# Minibinder substitutions against a bacterial nucleotidyltransferase domain protein

The target is a bacterial nucleotidyltransferase domain-containing protein.

Target sequence: MGNNQVVKDMSDEQVEKRIVRLAFDGDALAYREFCAKLKAGLPEGTGVALRGSVVTNKRWEDGKPFDAGGRGSSDLDVTLIGDKVMEFWNEDAFYIPGLHTKPLCDEDPGIAPALNPLREEIQILAGRPVNFQATSNFILFTRDVLFDEPYRTVIEPQKAP

Starting binder: GLPLLSDEVSRKQAKDFEELLRKRMRHYKKSGDEDYLEKVRELGREFLAYLRERYSPKVVEESKKIVKRVFIEEGGVEFHE

This is the structural model for those sequences.
């Protein structure tokens, strides 16, 4: 697959292979460990989606490819989906209360501090900065935050009851 | 219940939302993408809808003024609720 193929023309398998190639140097075992650590470290039923340039191969700010600034220079943007995971965010760390959080990142590590051990482990596996942003409603998140940009769900959310 | 958050938290969230909205409008201004502009309008509507469920009409109206101002200042366009 070419680096410029648009996501709408790609199968789920092709998008996943792109993610593994771009963010994990083609190492499928590292990618599976990344997914396993997320599943183990998050509340039961929490969904996980990757989005941004690791999916599109286009950085939002300038349209350049993932890692255009050098290997490991592009962040990995991770969306966490569920009501329970949002409880980790400070009360004042939401863009829209009860719906979408601000992103937990190296520049703002205090807004959901209990998630930093997991985020730091994931950063080691991915070899790059990792940002966690949570939502209680992923359909609205895709409109409000992603502006219908493509994503890849890597762990499906499950209803708590 | 009515407001889920304190006045201090409400002011911080409004400031954080305004900063996000300004960033999105600056992107619109650089791109000229009218579909993107409509998505930013939808974001503004979603924020106000959440405020209506949780805050008084006065808080909602003040927030609406802020949203309208961002669209004019950053994009030279109207919000359109």
């Amino acid at each position: 697959m070419g680096n410029n193929q648009v996501v709408k023309d790609m199968s789920d398998e092709q998008v996943e292979k792109r993610i593994v190639r771009l963010a994990f140097d083609g190492d499928a075992l590292a990618y599976r460990e990344f997914c396993a650590k997320l599943k183990a470290g998050l509340p039961e039923g929490t969904g996980v989606a990757l989005r941004g340039s690791v999916v599109t191969n286009k950085r939002w700010e300038d349209g350049k490819p993932f890692d255009a600034g050098g290997r490991g220079s592009s962040d990995l943007d991770v969306t966490l989906i569920g009501d329970k995971v949002m409880e980790f965010w400070n009360e004042d760390a939401f863009y829209i209360p009860g719906l979408h959080t601000k992103p937990l990142c190296d520049e703002d590590p205090g807004i959901a501090p209990a998630l930093n051990p997991l985020r730091e482990e994931i950063q080691i596996l991915a070899g790059r900065p990792v940002n966690f942003q949570a939502t209680s409603n992923f359909i609205l998140f895709t409109r409000d935050v992603l502006f219908d940009e493509p994503y890849r769900t890597v762990i499906e959310p499950q209803k708590a009851p | 219940g009515l407001p889920l958050l304190s006045d201090e938290v409400s002011r911080k969230q409004a400031k954080d939302f305004e900063e996000l909205l300004r960033k999105r409008m600056r992107h619109y201004k650089k791109s000229g993408d009218e579909d993107y502009l409509e998505k930013v309008r939808e974001l503004g509507r979603e924020f106000l809808a959440y405020l209506r469920e949780r805050y008084s009409p006065k808080v909602v109206e003040e927030s609406k003024k802020i949203v309208k101002r961002v669209f004019i200042e950053e994009g030279g366009v109207e919000f359109h609720e």

Nothing here is measured in a lab: both the structures and the effects of substitutions are computed predictions.

## Helix 1 near the target's Asp92 and Tyr95

The first design is K12R+F47V. The binder's Lys12, on helix 1, rests against target Asp92 and near the like-charged Lys102, while its Phe47, on helix 2, grazes target Tyr95 and Ile96. Applied to the starting binder, the pair is predicted to disfavor binding. No reliable bound structure emerges to show why. The start remains the parent, meaning the best design so far, on which the next is built.

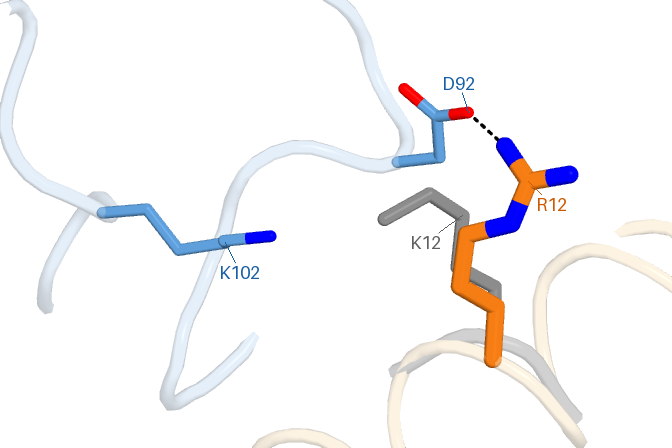
K12R beside target Asp92 and Lys102, with the old side chain gray, the new one orange and target residues blue. In every panel, a dashed line is a polar contact in that particular model; some don't hold up in repeat predictions, and the text doesn't count them.

V9H+F17W changes two helix 1 residues: Val9 sits against target Asp92, and Phe17 just reaches target Tyr95. With both made, recognition of the target is expected to deteriorate. The binder's placement becomes uncertain. Both new side chains are larger, so crowding is a possible cause.

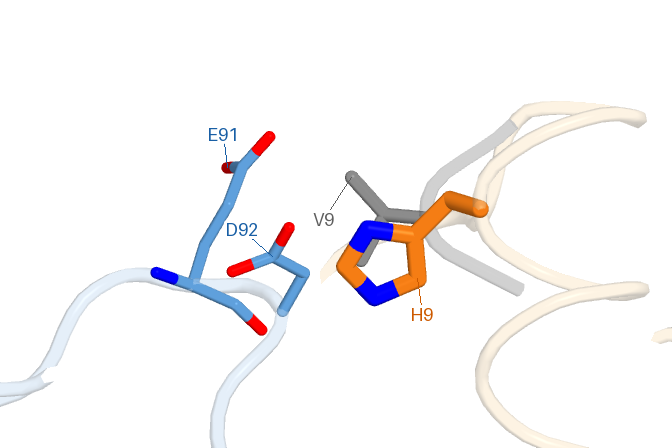
V9H near target Glu91 and Asp92.

L20I+K39F spans both helices. The binder's Leu20 leans on target Tyr95, and its Lys39 lies against target Phe147, hydrogen bonds to that residue's backbone and forms a salt bridge with target Asp148. Modelling places this design below the parent. Its contacts are unresolved. Phenylalanine cannot make either of the lysine's polar interactions, though the branching of Ile20 could matter too.

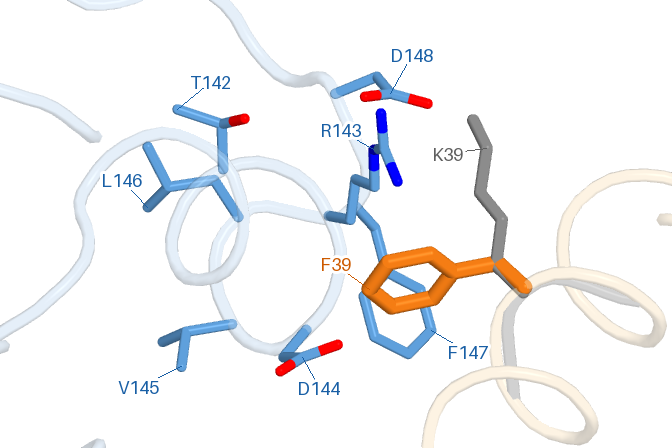
K39F laid onto the parent's pose, with target Thr142 through Asp148.

## Both helices around the target's Arg143 to Asp148

E42R+F47Y alters helix 2, where Glu42 has no consistent target contact and Phe47 only skims target Tyr95 and Ile96. Predicted binding is much higher, and this design becomes the parent.

The new Arg42 lies against target Arg143, hydrogen bonds to its backbone and pairs with target Asp148. The binder's Tyr47 settles onto target Ile96, and its Tyr50 gains contact with target Pro97. A positive charge plausibly suits this acidic stretch better than glutamate, but the gain cannot be divided between the two substitutions.

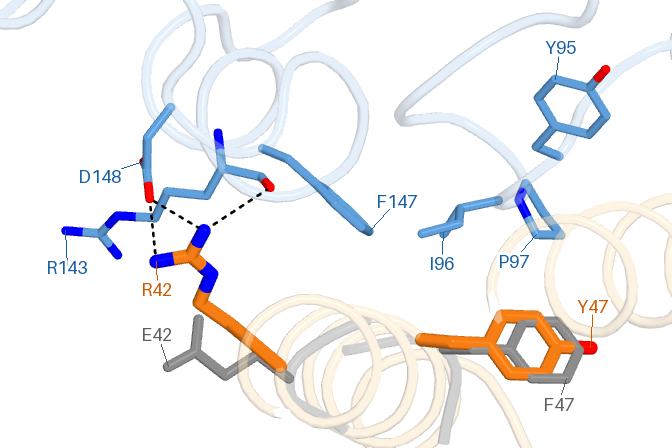
E42R+F47Y with target residues including Ile96, Pro97, Arg143 and Asp148.

L20S+V40L replaces the binder's Leu20, against target Tyr95, and its helix 2 Val40, against target Phe147. Predicted affinity goes down. Both new residues keep those partners, but the binder's Arg42 loses its hydrogen bond to the target's Arg143 backbone. Serine may bury less of the tyrosine, or the larger leucine may nudge helix 2.

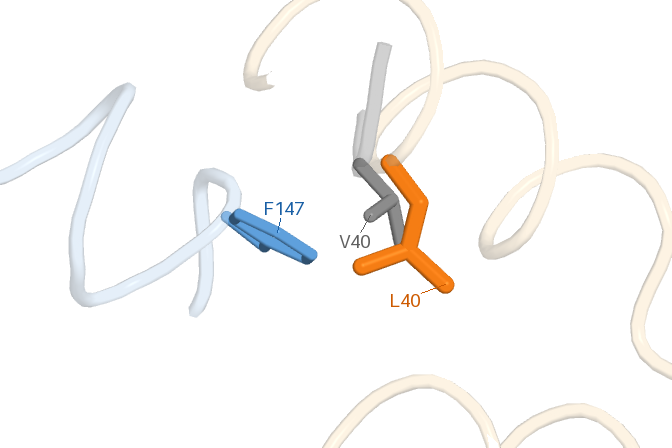
V40L beside target Phe147.

In K30H+K39L, the binder's Lys30 on helix 1 only brushes target Glu61, whereas its Lys39 contacts target Phe147 and hydrogen bonds to its backbone. The variant's computed affinity comes out far behind the parent's. There is no dependable complex to inspect. Leucine's inability to make that hydrogen bond is one candidate explanation, although His30 cannot be excluded.

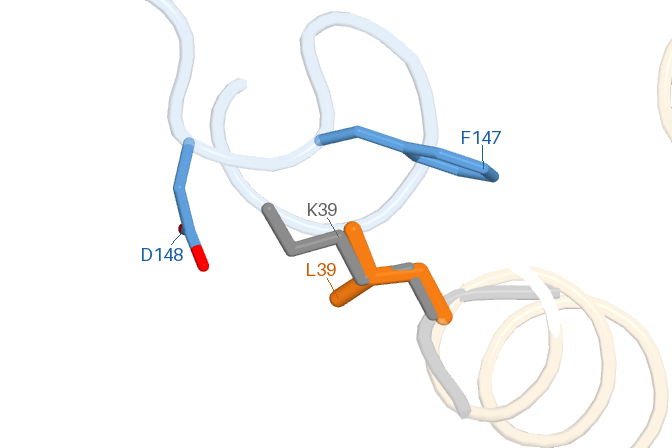
K39L near target Phe147 and Asp148.

R24I+Y36M changes two binder residues that touch target Phe147: Tyr36 on helix 2, and Arg24 on helix 1, which also hydrogen bonds to the backbone of target Val145. Applied to the parent, the pair is predicted to strongly disfavor binding. The binder finds no clear docking position. Isoleucine lacks arginine's reach and hydrogen bond donors, which may contribute.

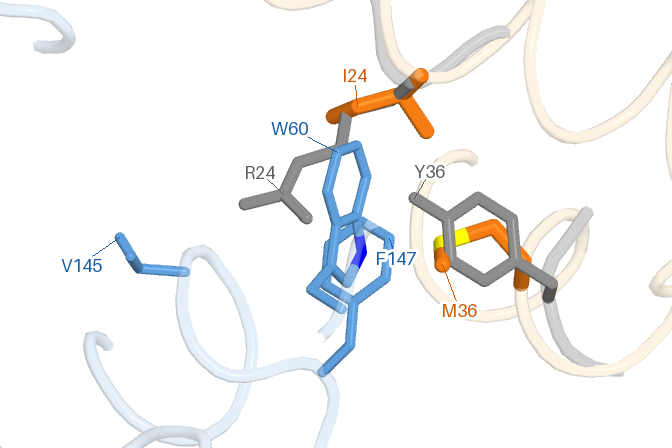
R24I+Y36M overlaid on the parent's pose, with target Trp60, Val145 and Phe147.

V40A trims the binder's Val40 where it meets target Phe147. Should this substitution be made, predicted recognition deteriorates sharply. The new contacts cannot be assigned, but here one position is responsible. Removing two methyl groups probably leaves a gap beside the ring. Since the Leu40 design also falls behind, albeit with a second substitution, valine may be about the size this space accepts.

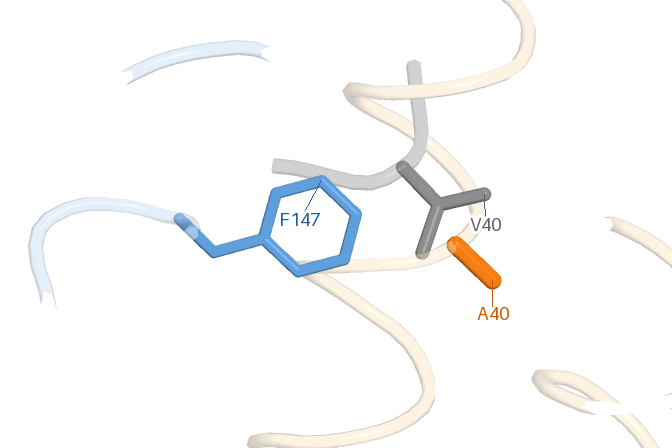
V40A next to target Phe147.

## The target's Asp92 to Lys102 loop and the Phe147 patch

D16E lengthens the binder's Asp16 on helix 1, which touches target Tyr95 and forms a salt bridge with target Lys102. The prediction puts it below the parent.

Glu16 keeps the salt bridge but loses the Tyr95 contact. Meanwhile, the binder's Lys12 moves away from target Lys102 and pairs with target Asp92. That looks helpful electrostatically, yet it is not enough, suggesting that the fit of a shorter side chain at position 16 matters more.

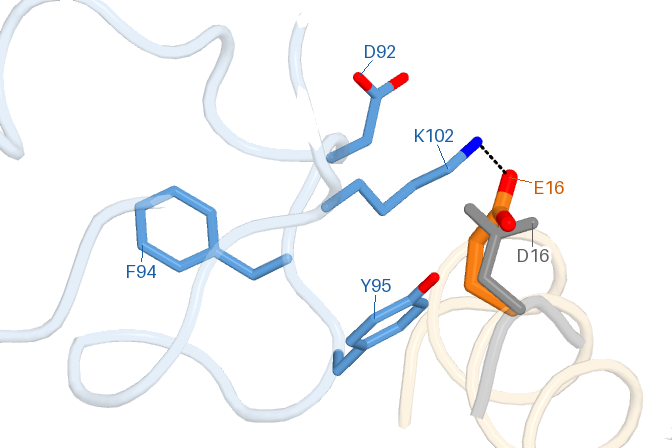
D16E among target Asp92, Phe94, Tyr95 and Lys102.

R24I+Y36P again replaces the binder's Arg24 and Tyr36, which flank target Phe147, with Arg24 bonded to the target's Val145 backbone. Modelled binding is much lower. No trustworthy arrangement results. Proline can disrupt a helix, but R24I is shared with the methionine design and could account for both losses.

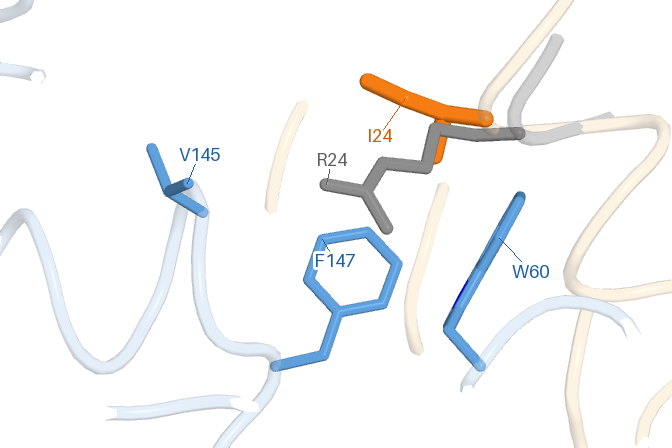
R24I placed on the parent's pose, near target Trp60, Val145 and Phe147.

L20K+Y50K introduces two lysines. The binder's Leu20 touches target Tyr95, and its Tyr50 on helix 2 covers target Ile96, Pro97 and Leu99 while hydrogen bonding to the Gly98 backbone. Predicted affinity drops steeply. The bound geometry is uncertain. Burying a charge against nonpolar surface is costly, but this design cannot tell us which lysine, if either, pays that cost.

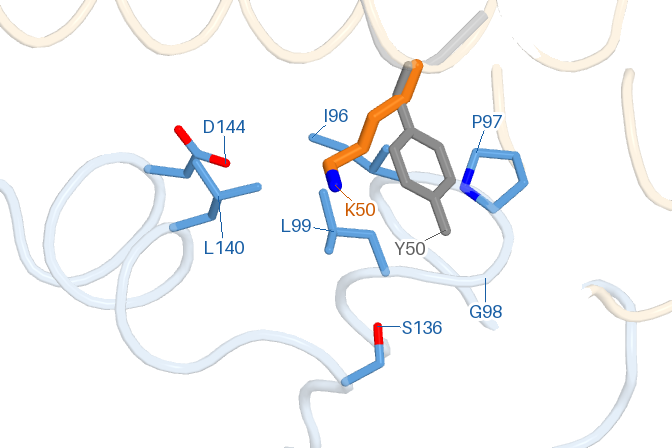
Y50K superimposed on the parent's pose, with target Ile96 through Leu99, Ser136, Leu140 and Asp144.

K12N+K30F removes two helix 1 lysines: Lys12, next to target Asp92 and Lys102, and Lys30, in glancing contact with target Glu61. Its expected affinity trails the parent's by a wide margin. With no convincing complex, the reason stays open, though losing two positive charges may reduce attraction to the target's acidic residues.

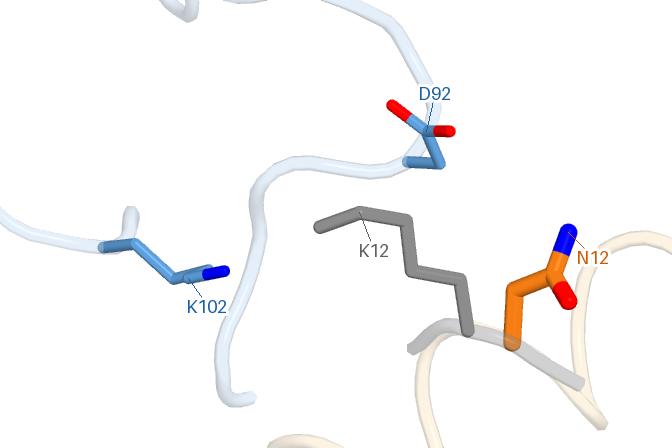
K12N with target Asp92 and Lys102.

L20F+R24G enlarges the binder's Leu20 beside target Tyr95 and strips away its Arg24 side chain, which reaches target Val145 and Phe147. In the model, these substitutions heavily disfavor binding. No firm placement is found. Glycine gives up the hydrogen bond to Val145 and tends to loosen helices, while phenylalanine might crowd Tyr95.

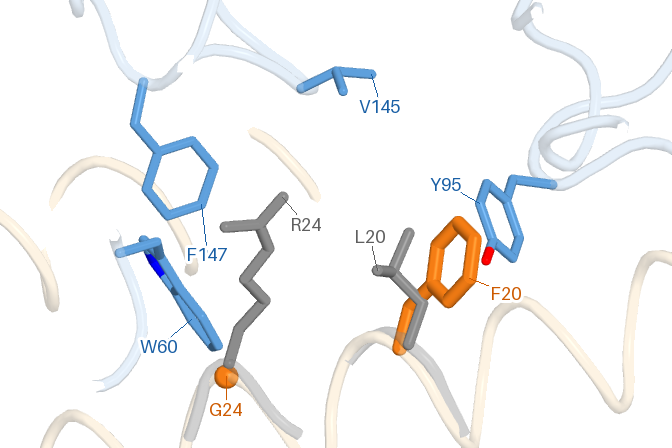
L20F+R24G laid over the parent's pose, with target Trp60, Tyr95, Val145 and Phe147.

K12H+L43K changes the binder's Lys12, against target Asp92, and its Leu43, which sits on helix 2 against target Asp144 and Phe147. With both made, recognition is predicted to become far worse. The new contacts are unknown. Lysine might seem a natural partner for Asp144, but it may instead put a charge where Phe147 needs nonpolar cover. His12 could also contribute.

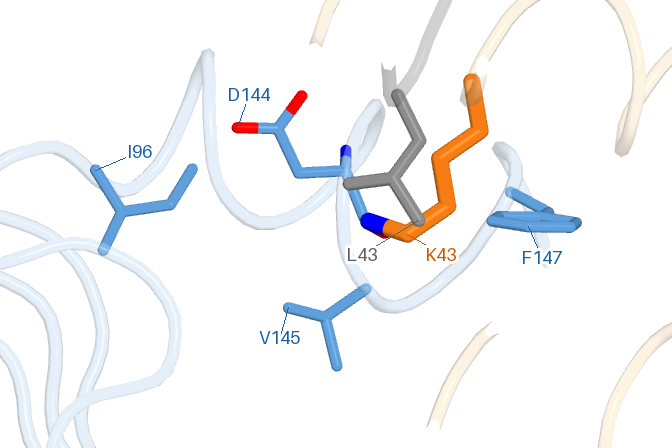
L43K among target Ile96, Asp144, Val145 and Phe147.

## Helix 2 from the target's Glu149 to Pro97

The parent still carries only E42R+F47Y. Y36K replaces its Tyr36, which rests on target Phe147. Modelling places the variant far above the parent, and it is carried forward.

Lys36 still touches Phe147 and adds a salt bridge to target Glu149. Its hydrocarbon stem probably stands in for the ring while its charged tip reaches the acid. The wider interface shifts too: binder Leu5, Gln13 and Arg24 gain contacts with target Pro97, Tyr95 and Trp60, respectively. Binder Arg24, Lys39 and Arg42 lose their hydrogen bonds to the target backbone, so those bonds appear dispensable here.

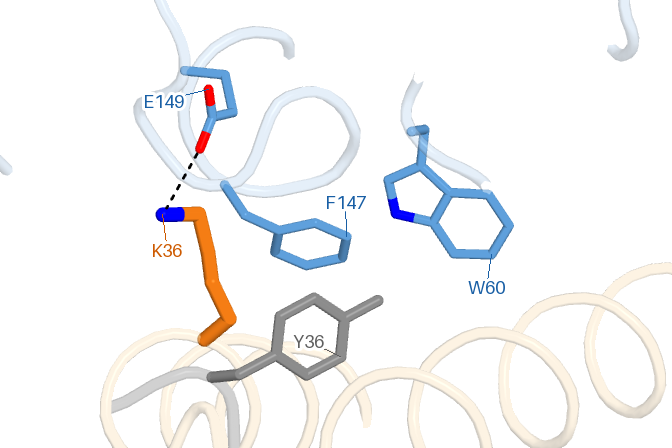
Y36K with target Trp60, Phe147 and Glu149.

Next is H27K+Y50L. The binder's His27, on helix 1, touches target Trp60 and Glu61 and hydrogen bonds to the Trp60 backbone. Its Tyr50 now contacts target Ile96, Leu99 and Leu140 and hydrogen bonds to Asp144. Predicted binding is much lower. The complex is too uncertain to read. Each substitution removes a ring that both packs and hydrogen bonds, so either could be responsible.

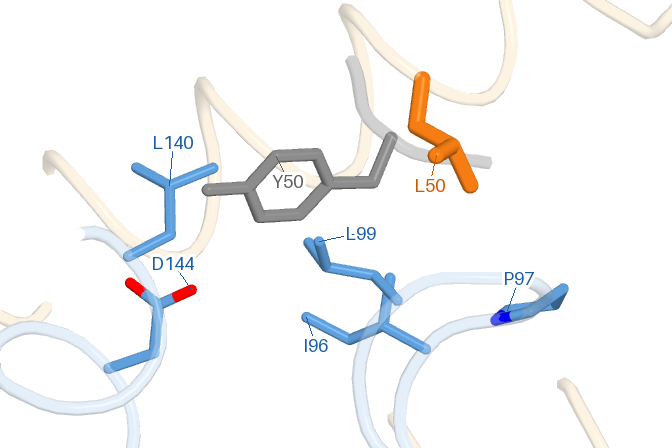
Y50L near target Ile96, Pro97, Leu99, Leu140 and Asp144.

D16N+Y50K replaces that same Tyr50 along with the binder's Asp16, which touches target Tyr95 and pairs with target Lys102. Predicted affinity goes up, making this the new parent.

Asn16 gives up the salt bridge but stays against both residues and hydrogen bonds to the backbone of target Asp92 and Phe94. Unlike aspartate, its amide can donate hydrogen bonds, which may suit this loop. The binder's Gln13 shifts its hydrogen bond from the backbone of target Tyr95 to that of Glu91.

Lys50 retains contact with target Ile96 and Leu99. Neither substitution is isolated, but lysine is evidently acceptable at position 50 here. That casts suspicion on L20K in the earlier L20K+Y50K design, although the parent differs.

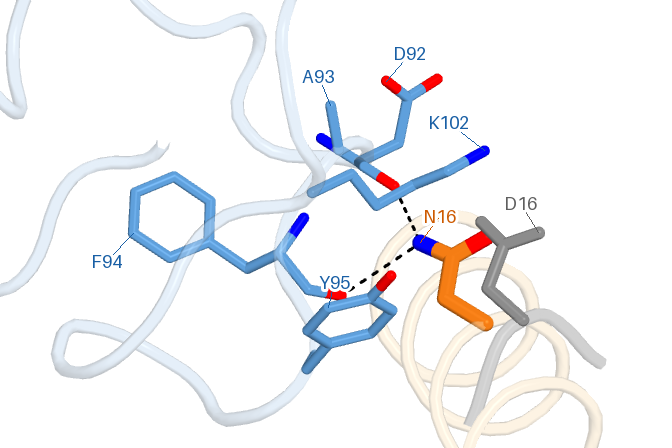
D16N beside target Asp92 through Tyr95 and Lys102.

E46L+L51A changes two helix 2 residues: Glu46 lies near the like-charged target Asp144, and Leu51 rests on target Pro97. Its computed affinity comes out ahead of the parent's, and both substitutions are kept.

Leu46 nestles against target Leu99 and Leu140, while Ala51 scarcely reaches Pro97. The binder's Arg42 regains its hydrogen bond to the target's Arg143 backbone and pairs with Asp144, and its Leu43 meets target Val145. A few contacts go, including a hydrogen bond from binder Tyr28 to target Trp60. Exchanging charge repulsion for hydrophobic contact is a likely benefit, though Ala51 may also help the helix settle.

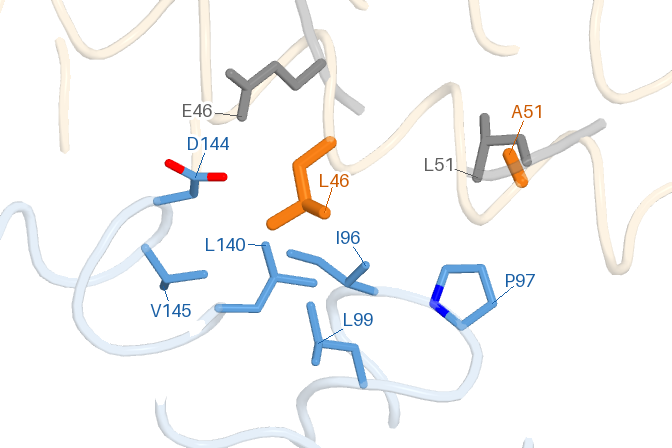
E46L+L51A with target Ile96, Pro97, Leu99, Leu140, Asp144 and Val145.

## The whole interface

The best design overall is D16N+Y36K+E42R+E46L+F47Y+Y50K+L51A. Its interface is confidently modelled, and its predicted binding is far better than the start's.

Final binder: GLPLLSDEVSRKQAKNFEELLRKRMRHYKKSGDEDKLEKVRRLGRLYLAKARERYSPKVVEESKKIVKRVFIEEGGVEFHE

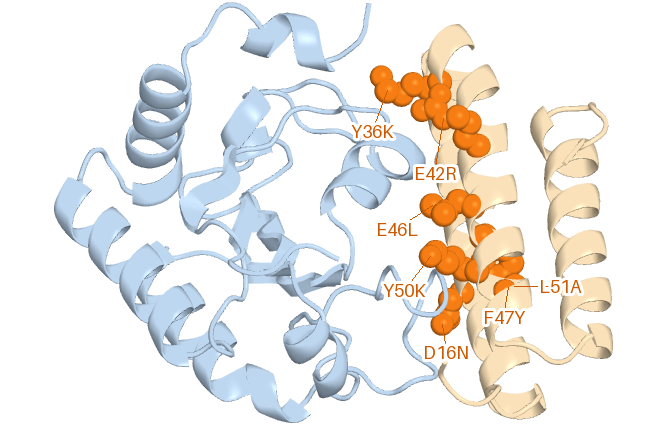
The final complex, with the target pale blue, the binder pale orange and side chains that differ from the start as orange spheres.

The predictions favor a nonpolar face on binder helix 2: valine at 40, leucine at 43 against target Val145, leucine at 46 against target Leu99 and Leu140, and tyrosine at 47 against target Ile96 and Pro97. Around that face they favor long, positive side chains, with Lys36 reaching target Glu149, Arg42 reaching target Asp144 or Asp148, and Lys39 lying along target Phe147.

On helix 1, they favor a short hydrogen-bonding residue at 16 for the target's loop backbone, along with keeping Lys12 by target Asp92, Leu20 on target Tyr95, Arg24 by target Val145 and His27 on target Trp60.

The firmest evidence comes from single substitutions, which favor lysine over tyrosine at binder position 36 and argue against alanine at 40 or glutamate at 16. The paired substitutions suggest, less certainly, avoiding acidic residues at 42 and 46, a charge at 20 or 43, and the loss of the basic side chains at 12, 24 and 39.